The target is a gamma-glutamylcyclotransferase family protein from Aestuariivivens sediminis. Its binding site here is largely helical, with neighbouring loops and a strand, and mixes aromatic side chains with charged, mostly acidic ones. The binder is a nanobody (VHH).

Target sequence: MHSTNYLFVYGTLLSDVNNAMSKFLETHSEYVGKGYFPGKLYMVDWYPGAIAIKQGKNKVFGRIYRMSNAQKVLEVLDGYEGIDEGLYKRHIMEVFLESKTVYNCWVYLYNQPITDLEQIQSGDFLNP

Starting nanobody: QVQLVESGGGSAQPGGSLRLSCAVSGSLSGAFTVGWFRQAPGKQRELVARILSGGDETNYADSVKGRFTISRDNGWNTVYLQSNSLKPEDSAVYYCNVQLFHKPYREDEDYWGQGTQVTVSS

Predicted starting complex, target first:
Amino acid sequence: MHSTNYLFVYGTLLSDVNNAMSKFLETHSEYVGKGYFPGKLYMVDWYPGAIAIKQGKNKVFGRIYRMSNAQKVLEVLDGYEGIDEGLYKRHIMEVFLESKTVYNCWVYLYNQPITDLEQIQSGDFLNP
Amino acid sequence: QVQLVESGGGSAQPGGSLRLSCAVSGSLSGAFTVGWFRQAPGKQRELVARILSGGDETNYADSVKGRFTISRDNGWNTVYLQSNSLKPEDSAVYYCNVQLFHKPYREDEDYWGQGTQVTVSS
């Protein structure tokens, strides 16, 4: 899959954080629902980072948004997430809702070493 | 480090126009805004207009919508405020501002110019 209008966020872009970029996303998208993907969540600094892991029981929880103009929104968020500096990478992944519906969503995955980072065991940035 | 220098202020009559310029030196990367704020004597500094990196989305104060236009050059070396249909209420010191949002920076960082006076006669 090469593109999608859906975005899954699990960290500082969550609307509850209420910063400049989470407000930008909120005004340029529609909330779809809560979801998760198989992976582990780590506390990087003031922001978390997730890696995808297909095996095991760990989940990364977050929210799905439908972007009204995916190209415009992603161009802004790529700057915020440091894509050009390699801080995060953006990838399309299957994200699962509790209803068992599956969405193909863009996800910003952490792209730096995790060796010294503390895992957020809950997989949920807002409820560590 | 980012340095900002405003120019283009001065006097105008009601209904007139001024074009303000903000010269931006230093490197801008990641997510940021460049904008204009103004402060009249005895009042708080207020947003006039700003433009967001990446998508070039703009925001305007209600008091200037339809009269003022913010724009930039391709390299973000200069940001402009075209101020048309000026009113005495627009008289203020106008400040250029840069706000950085990108990771891994711990908090938003603001940079301000020294300001340029705009005076609209009554």
């Amino acid at each position: 899959m090469h593109s999608t209008n859906y975005l899954f966020v699990y960290g500082t872009l969550l609307s509850d954080v209420n910063n400049a970029m989470s407000k930008f996303l909120e005004t340029h998208s529609e909330y779809v629902g809560k979801g998760y993907f198989p992976g582990k969540l780590y506390m990087v600094d003031w922001y978390p980072g997730a890696i995808a892991i297909k095996q095991g029981k760990n989940k990364v929880f977050g929210r799905i948004y439908r972007m009204s103009n995916a190209q415009k929104v992603l161009e802004v968020l790529d700057g915020y997430e440091g894509i050009d500096e390699g801080l995060y990478k953006r990838h399309i992944m299957e994200v699962f809702l509790e209803s068992k519906t599956v969405y193909n969503c863009w996800v910003y995955l952490y792209n730096q070493p995790i060796t010294d980072l503390e895992q957020i065991q809950s997989g949920d940035f807002l409820n560590p | 480090q980012v340095q900002l220098v405003e120019s283009g202020g001065g006097s105008a009559q009601p209904g007139g126009s001024l074009r303000l310029s903000c010269a931006v030196s230093g490197s801008l990367s990641g997510a940021f805004t460049v904008g204009w704020f103004r402060q009249a004597p005895g009042k708080q500094r207020e947003l006039v207009a700003r433009i967001l990196s990446g998508g070039d989305e703009t925001n305007y104060a209600d008091s200037v919508k339809g009269r003022f236009t913010i724009s930039r050059d391709n390299g973000w070396n200069t940001v402009y405020l075209q101020s048309n249909s000026l009113k005495p209420e627009d008289s203020a010191v106008y400040y250029c501002n840069v706000q950085l949002f990108h990771k891994p920076y711990r908090e938003d960082e603001d940079y301000w110019g020294q300001g340029t006076q705009v005076t609209v006669s009554s």

Residues are numbered sequentially along each chain, not by an antibody scheme. Initially, the nanobody's CDR1 rests on target Tyr80, CDR2 meets Phe24, His28, Lys72 and Val76, and CDR3 reaches Met21 and the region around Trp46, Tyr47 and Glu81. All structures are computed, and each effect on binding is a judgement drawn from a model's rating of the interface, not a measurement. Every variant is made from, and compared with, the best design so far, called the baseline.

## Variant 1

What does G54A, in CDR2, do to binding?

Prediction: It is expected to hurt, so the starting design remains the baseline. Binder Gly54 only grazes target Glu75 and Val76. With alanine, the nanobody cannot be placed reliably, leaving no contacts to explain the result.

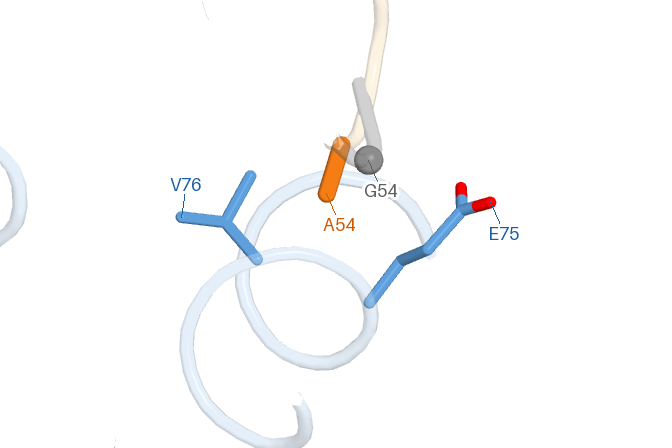
G54A laid onto the earlier design's pose, with the old residue in gray, the new one in orange and target Glu75 and Val76 in blue. Only one of the repeated predictions is pictured each time, with dashes for its possible hydrogen bonds; the text goes by what most predictions agree on, which may be fewer bonds.

## Variant 2

How does G54Q, a longer, polar side chain at the same position, fare?

Prediction: Predicted affinity decreases, and glycine stays. The pose is again uncertain. Since small and long side chains both do worse, the loop may need glycine's compactness or backbone freedom.

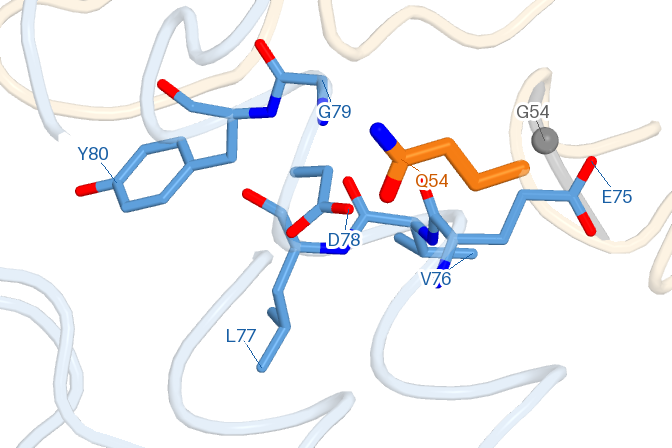
G54Q laid onto the earlier design's pose, beside target residues Glu75 through Tyr80.

## Variant 3

What follows from P104L in CDR3?

Prediction: The modelled interaction gets much stronger, and this variant becomes the baseline. Leucine lies against target Tyr47 and Leu87, as proline does, but the surrounding contacts shift. Binder residues 104 and 105 lose their backbone hydrogen bonds to target Trp46. Binder Lys103 forms one instead, while giving up its packing against Trp46 and Leu87, and binder His102 gains a hydrogen bond to target Glu85. Removing proline's ring may let the loop settle more favorably.

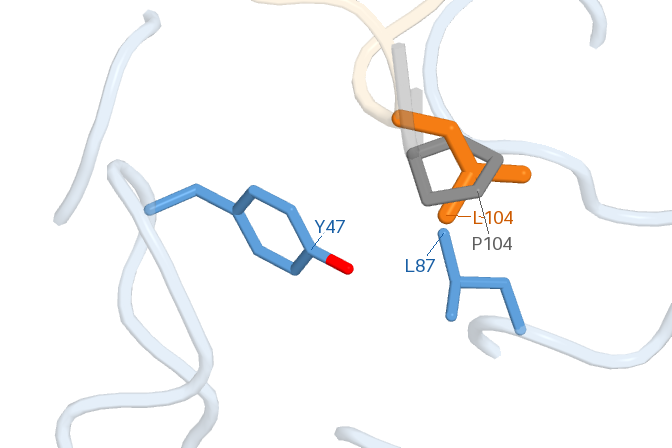
P104L with target Tyr47 and Leu87.

## Variant 4

What happens when A31H in CDR1 is combined with F101V in CDR3?

Prediction: The pair is predicted to weaken binding greatly, and neither substitution is kept. In the baseline, binder Ala31 sits against target Tyr80, and binder Phe101 covers target Ala20 and Met21. The variant has no dependable pose. Histidine may crowd its site, or valine may be too short to reach the nonpolar patch, but their effects cannot be separated.

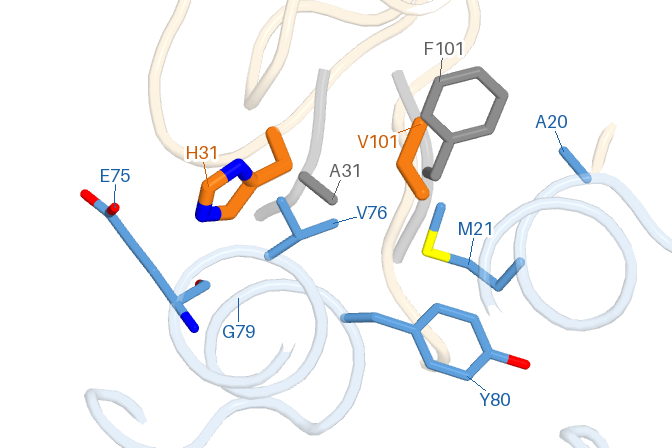
A31H and F101V with target residues including Ala20, Met21, Val76 and Tyr80.

## Variant 5

Does G55T, in CDR2, help or hurt?

Prediction: It is expected to help and joins the baseline. Binder Gly55 makes a backbone hydrogen bond to target Glu75, whereas threonine nestles against target Phe24 and Lys72. Its small, branched side chain plausibly suits the aromatic ring and the hydrocarbon stem of the lysine.

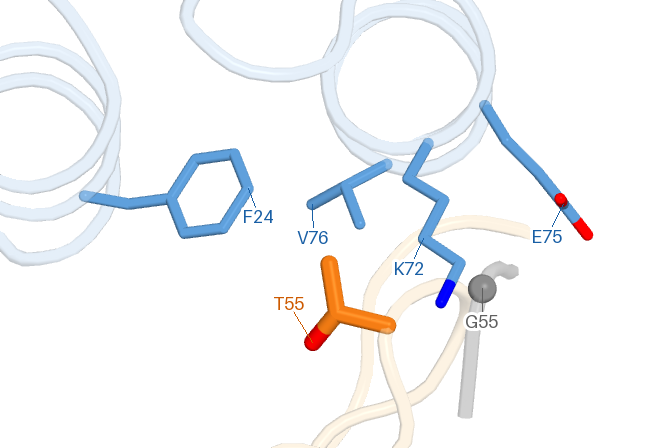
G55T with target Phe24, Lys72, Glu75 and Val76.

## Variant 6

What is the effect of G54I, next door in CDR2?

Prediction: Predicted affinity decreases sharply, and the baseline stands. Glycine merely brushes target Lys72, Glu75 and Val76. Isoleucine packs against the latter two, but binder Ala31 loses its contact with target Tyr80. Together with the alanine and glutamine results, this suggests that a side chain here disturbs the wider fit, even when it adds local contact.

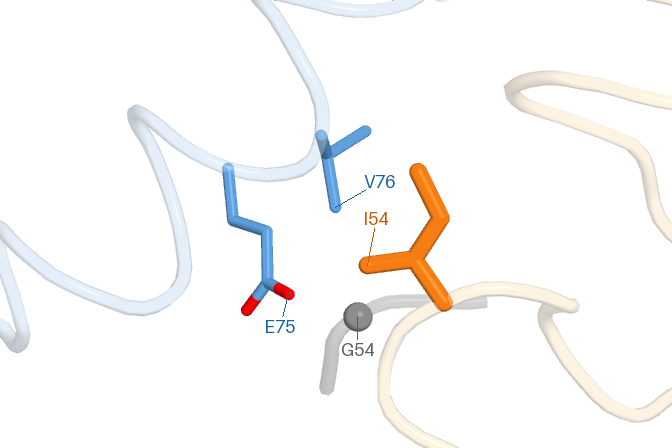
G54I with target Glu75 and Val76.

## Variant 7

How does binding respond to Y105G in CDR3?

Prediction: The modelled interaction gets much weaker, so tyrosine is retained. Both residues make only marginal contact with target Trp46, yet with glycine the neighbouring binder Arg106 stops packing against that tryptophan. Tyrosine may support a loop shape that flexible glycine cannot hold.

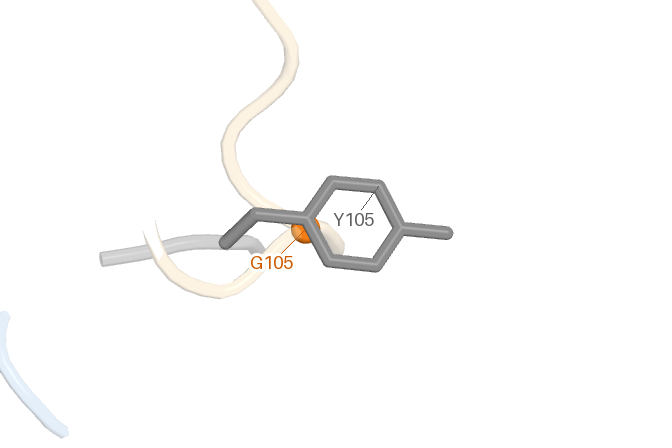
Y105G, with no target residue near enough to be drawn.

## Variant 8

What does D108P, further along CDR3, do?

Prediction: It is predicted to strengthen binding and is carried forward. Binder Asp108 skims target Ala20, while proline has no lasting contact with the target. Elsewhere, binder Lys103 gains packing against target Glu81. Proline restricts the backbone, so the benefit may come indirectly from a steadier loop.

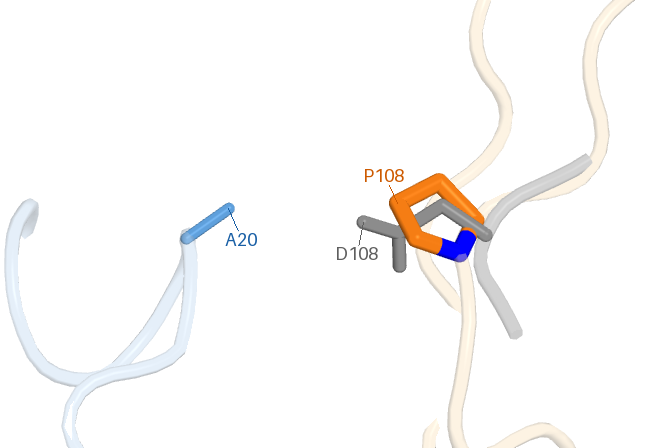
D108P with target Ala20.

## Variant 9

How do L100I and E109R, both in CDR3, act together?

Prediction: Predicted affinity increases, and both substitutions enter the baseline. Neither position touches the target consistently before or after, and binder His102 loses its packing against target Gly82, so the contacts do not explain the gain. Isoleucine could alter the loop's shape, and the charge reversal could suit the acidic site, but neither can be credited alone.

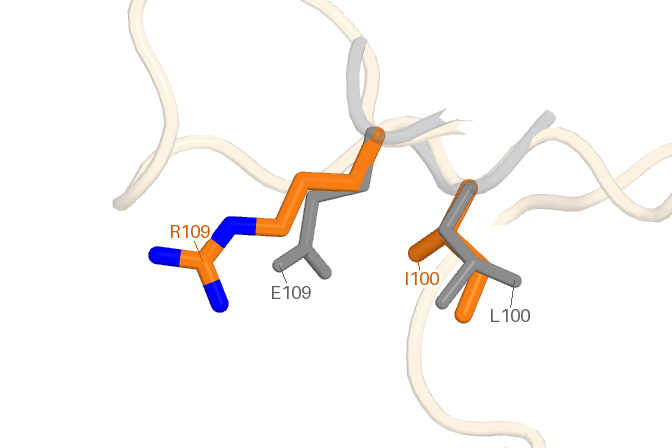
L100I and E109R, with no target residue near enough to be drawn.

## Variant 10

Which way does T55R, in CDR2, shift binding?

Prediction: The modelled interaction gets weaker, and threonine stays. Arginine keeps the contact with target Lys72 and adds packing and a salt bridge with Glu75, but leaves Phe24. The new charge pair apparently does not make up for losing the fit against that ring.

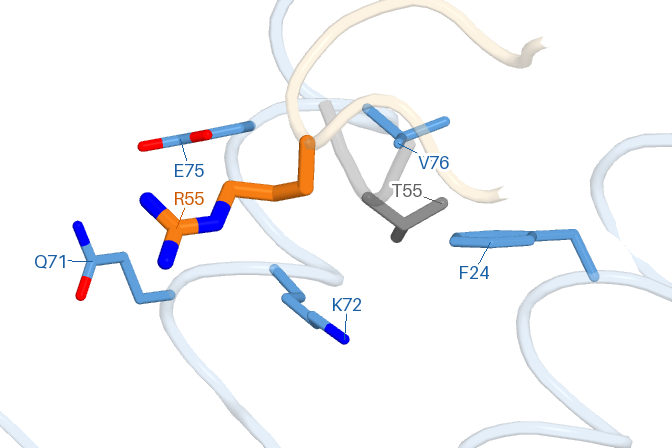
T55R with target Phe24, Gln71, Lys72, Glu75 and Val76.

## Variant 11

What comes of E57S in CDR2?

Prediction: It is expected to hurt and is not adopted. Serine hydrogen-bonds to target His28 as glutamate does, and binder His102 regains contact with target Gly82, so the contacts offer no clear cause. Glutamate's reach or negative charge may matter, given that target Lys72 is close enough to pair with it in the starting design.

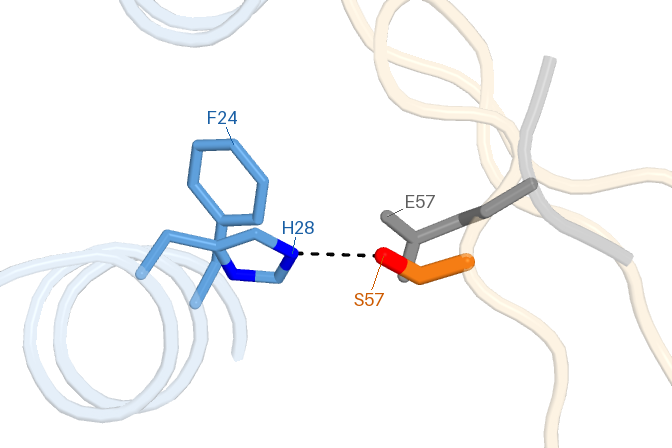
E57S with target Phe24 and His28.

## Variant 12

What happens when L104K puts a charge into CDR3?

Prediction: Predicted affinity is essentially unchanged, and the baseline keeps leucine. Leucine packs against target Tyr47 and Leu87, whereas lysine only lightly touches Trp46, Tyr47 and Glu85. That packing therefore seems dispensable, which suggests that the earlier gain here owes more to removing proline than to leucine itself.

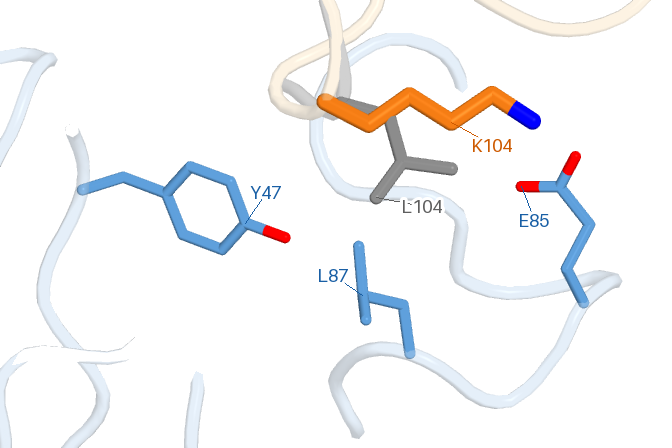
L104K with target Tyr47, Glu85 and Leu87.

## Variant 13

How does K103F, in CDR3, affect the interaction?

Prediction: It is predicted to weaken binding greatly, so lysine remains. Both side chains lie against target Tyr47, Tyr80, Glu81 and Tyr88, and both residues bond backbone to backbone with Tyr80. Phenylalanine adds contact with target Leu87, and binder His102 gains packing against target Glu85. However, the salt bridge to Glu81 and the backbone hydrogen bond to Trp46 disappear. This tyrosine-lined site appears to favor a slender chain with a positive tip over extra nonpolar bulk.

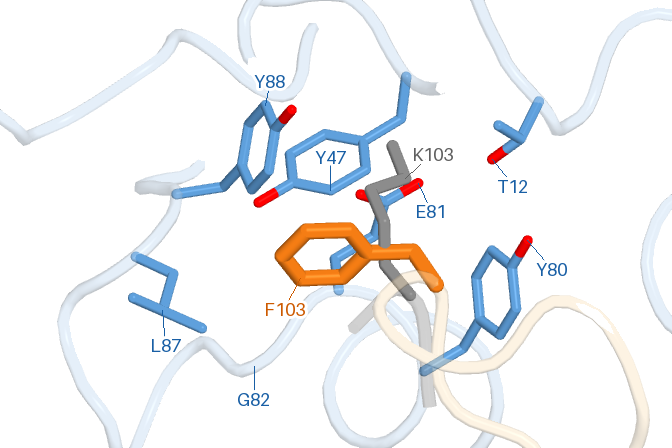
K103F with target residues including Tyr47, Tyr80, Glu81, Leu87 and Tyr88.

## Variant 14

What is the result of G30N in CDR1?

Prediction: Predicted affinity decreases steeply, and the substitution is dropped. Binder Gly30 has glancing contacts with target Gly79 and Tyr80, and asparagine has equally faint ones with Gly79 and Glu85. These hardly account for so large an effect, though the loop may depend on glycine's size or flexibility.

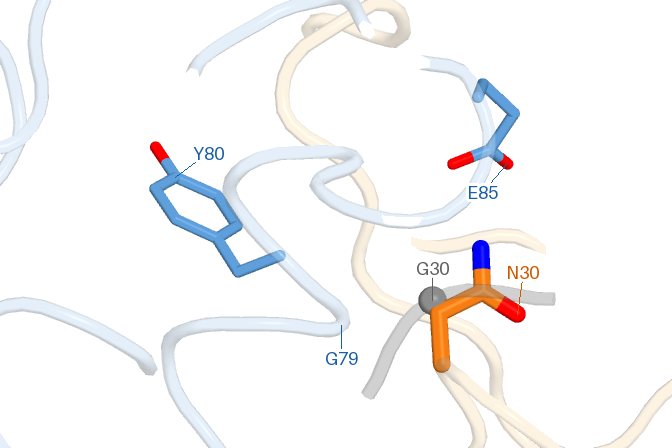
G30N with target Gly79, Tyr80 and Glu85.

## Variant 15

How does E57F, which places an aromatic ring in CDR2, fare?

Prediction: It is predicted to weaken binding, and glutamate is kept. Phenylalanine trades the hydrogen bond to target His28 for packing against Thr27 and His28. Binder Thr55 also gains contact with target His28, and binder His102 with target Gly82. Since serine does worse too, the negative charge that both replacements remove is a plausible common cause.

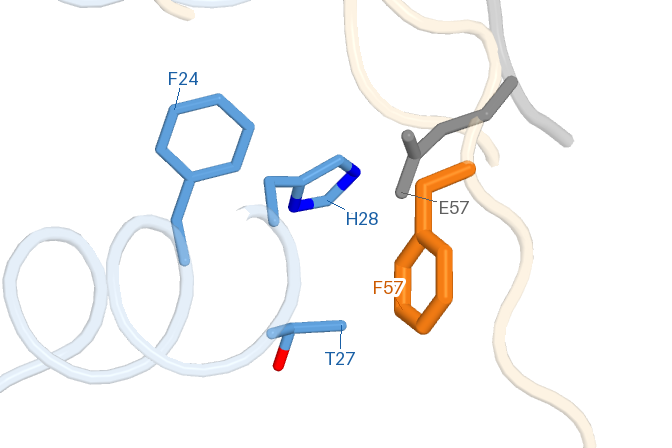
E57F with target Phe24, Thr27 and His28.

## Variant 16

Does T55D, in CDR2, help or hurt?

Prediction: It is expected to hurt, leaving the baseline as it is. Aspartate touches target Lys72 and Val76, where threonine touches Phe24 and Lys72. Glycine, arginine and aspartate all lack the Phe24 contact and all fare worse than threonine, which points to that contact as the useful one.

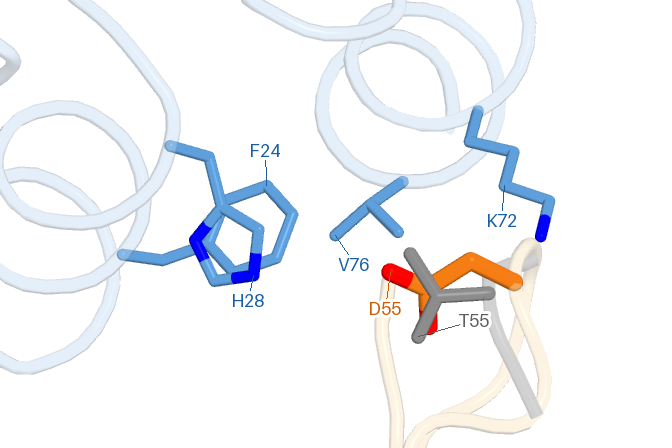
T55D with target Phe24, His28, Lys72 and Val76.

## What the predictions favor

The best design overall is variant 9, which carries G55T, L100I, P104L, D108P and E109R. Its interface is modelled with confidence, and its predicted binding is far stronger than that of the starting nanobody.

Final sequence: QVQLVESGGGSAQPGGSLRLSCAVSGSLSGAFTVGWFRQAPGKQRELVARILSGTDETNYADSVKGRFTISRDNGWNTVYLQSNSLKPEDSAVYYCNVQIFHKLYREPRDYWGQGTQVTVSS

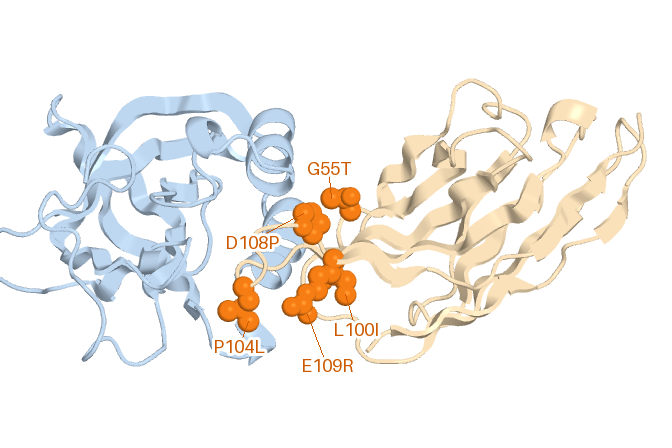
The whole final complex, with the target in pale blue, the binder in pale orange and the side chains that differ from the start as orange spheres.

The predictions favor a CDR3 built around Lys103, lying among the target's tyrosines and pairing with its Glu81. Around it, binder Phe101 covers target Ala20 and Met21, binder His102 bonds to target Glu85, and binder Arg106 rests on target Trp46. Loop shape seems to matter as well: the favored residues are leucine or lysine at 104, tyrosine at 105, proline at 108, and Ile100 with Arg109 as a pair. In CDR2, the predictions prefer a small, neutral threonine at 55 against target Phe24, and glutamate at 57 beside target His28.

They argue against replacing binder Gly30 with asparagine, adding a side chain at 54, putting a charge at 55, or removing the charge at 57 or 103. Proline at 104, glycine at 105 and the combination of A31H with F101V are also disfavored. Extra packing alone is a poor guide here, since several variants gain contacts while their predicted affinity falls.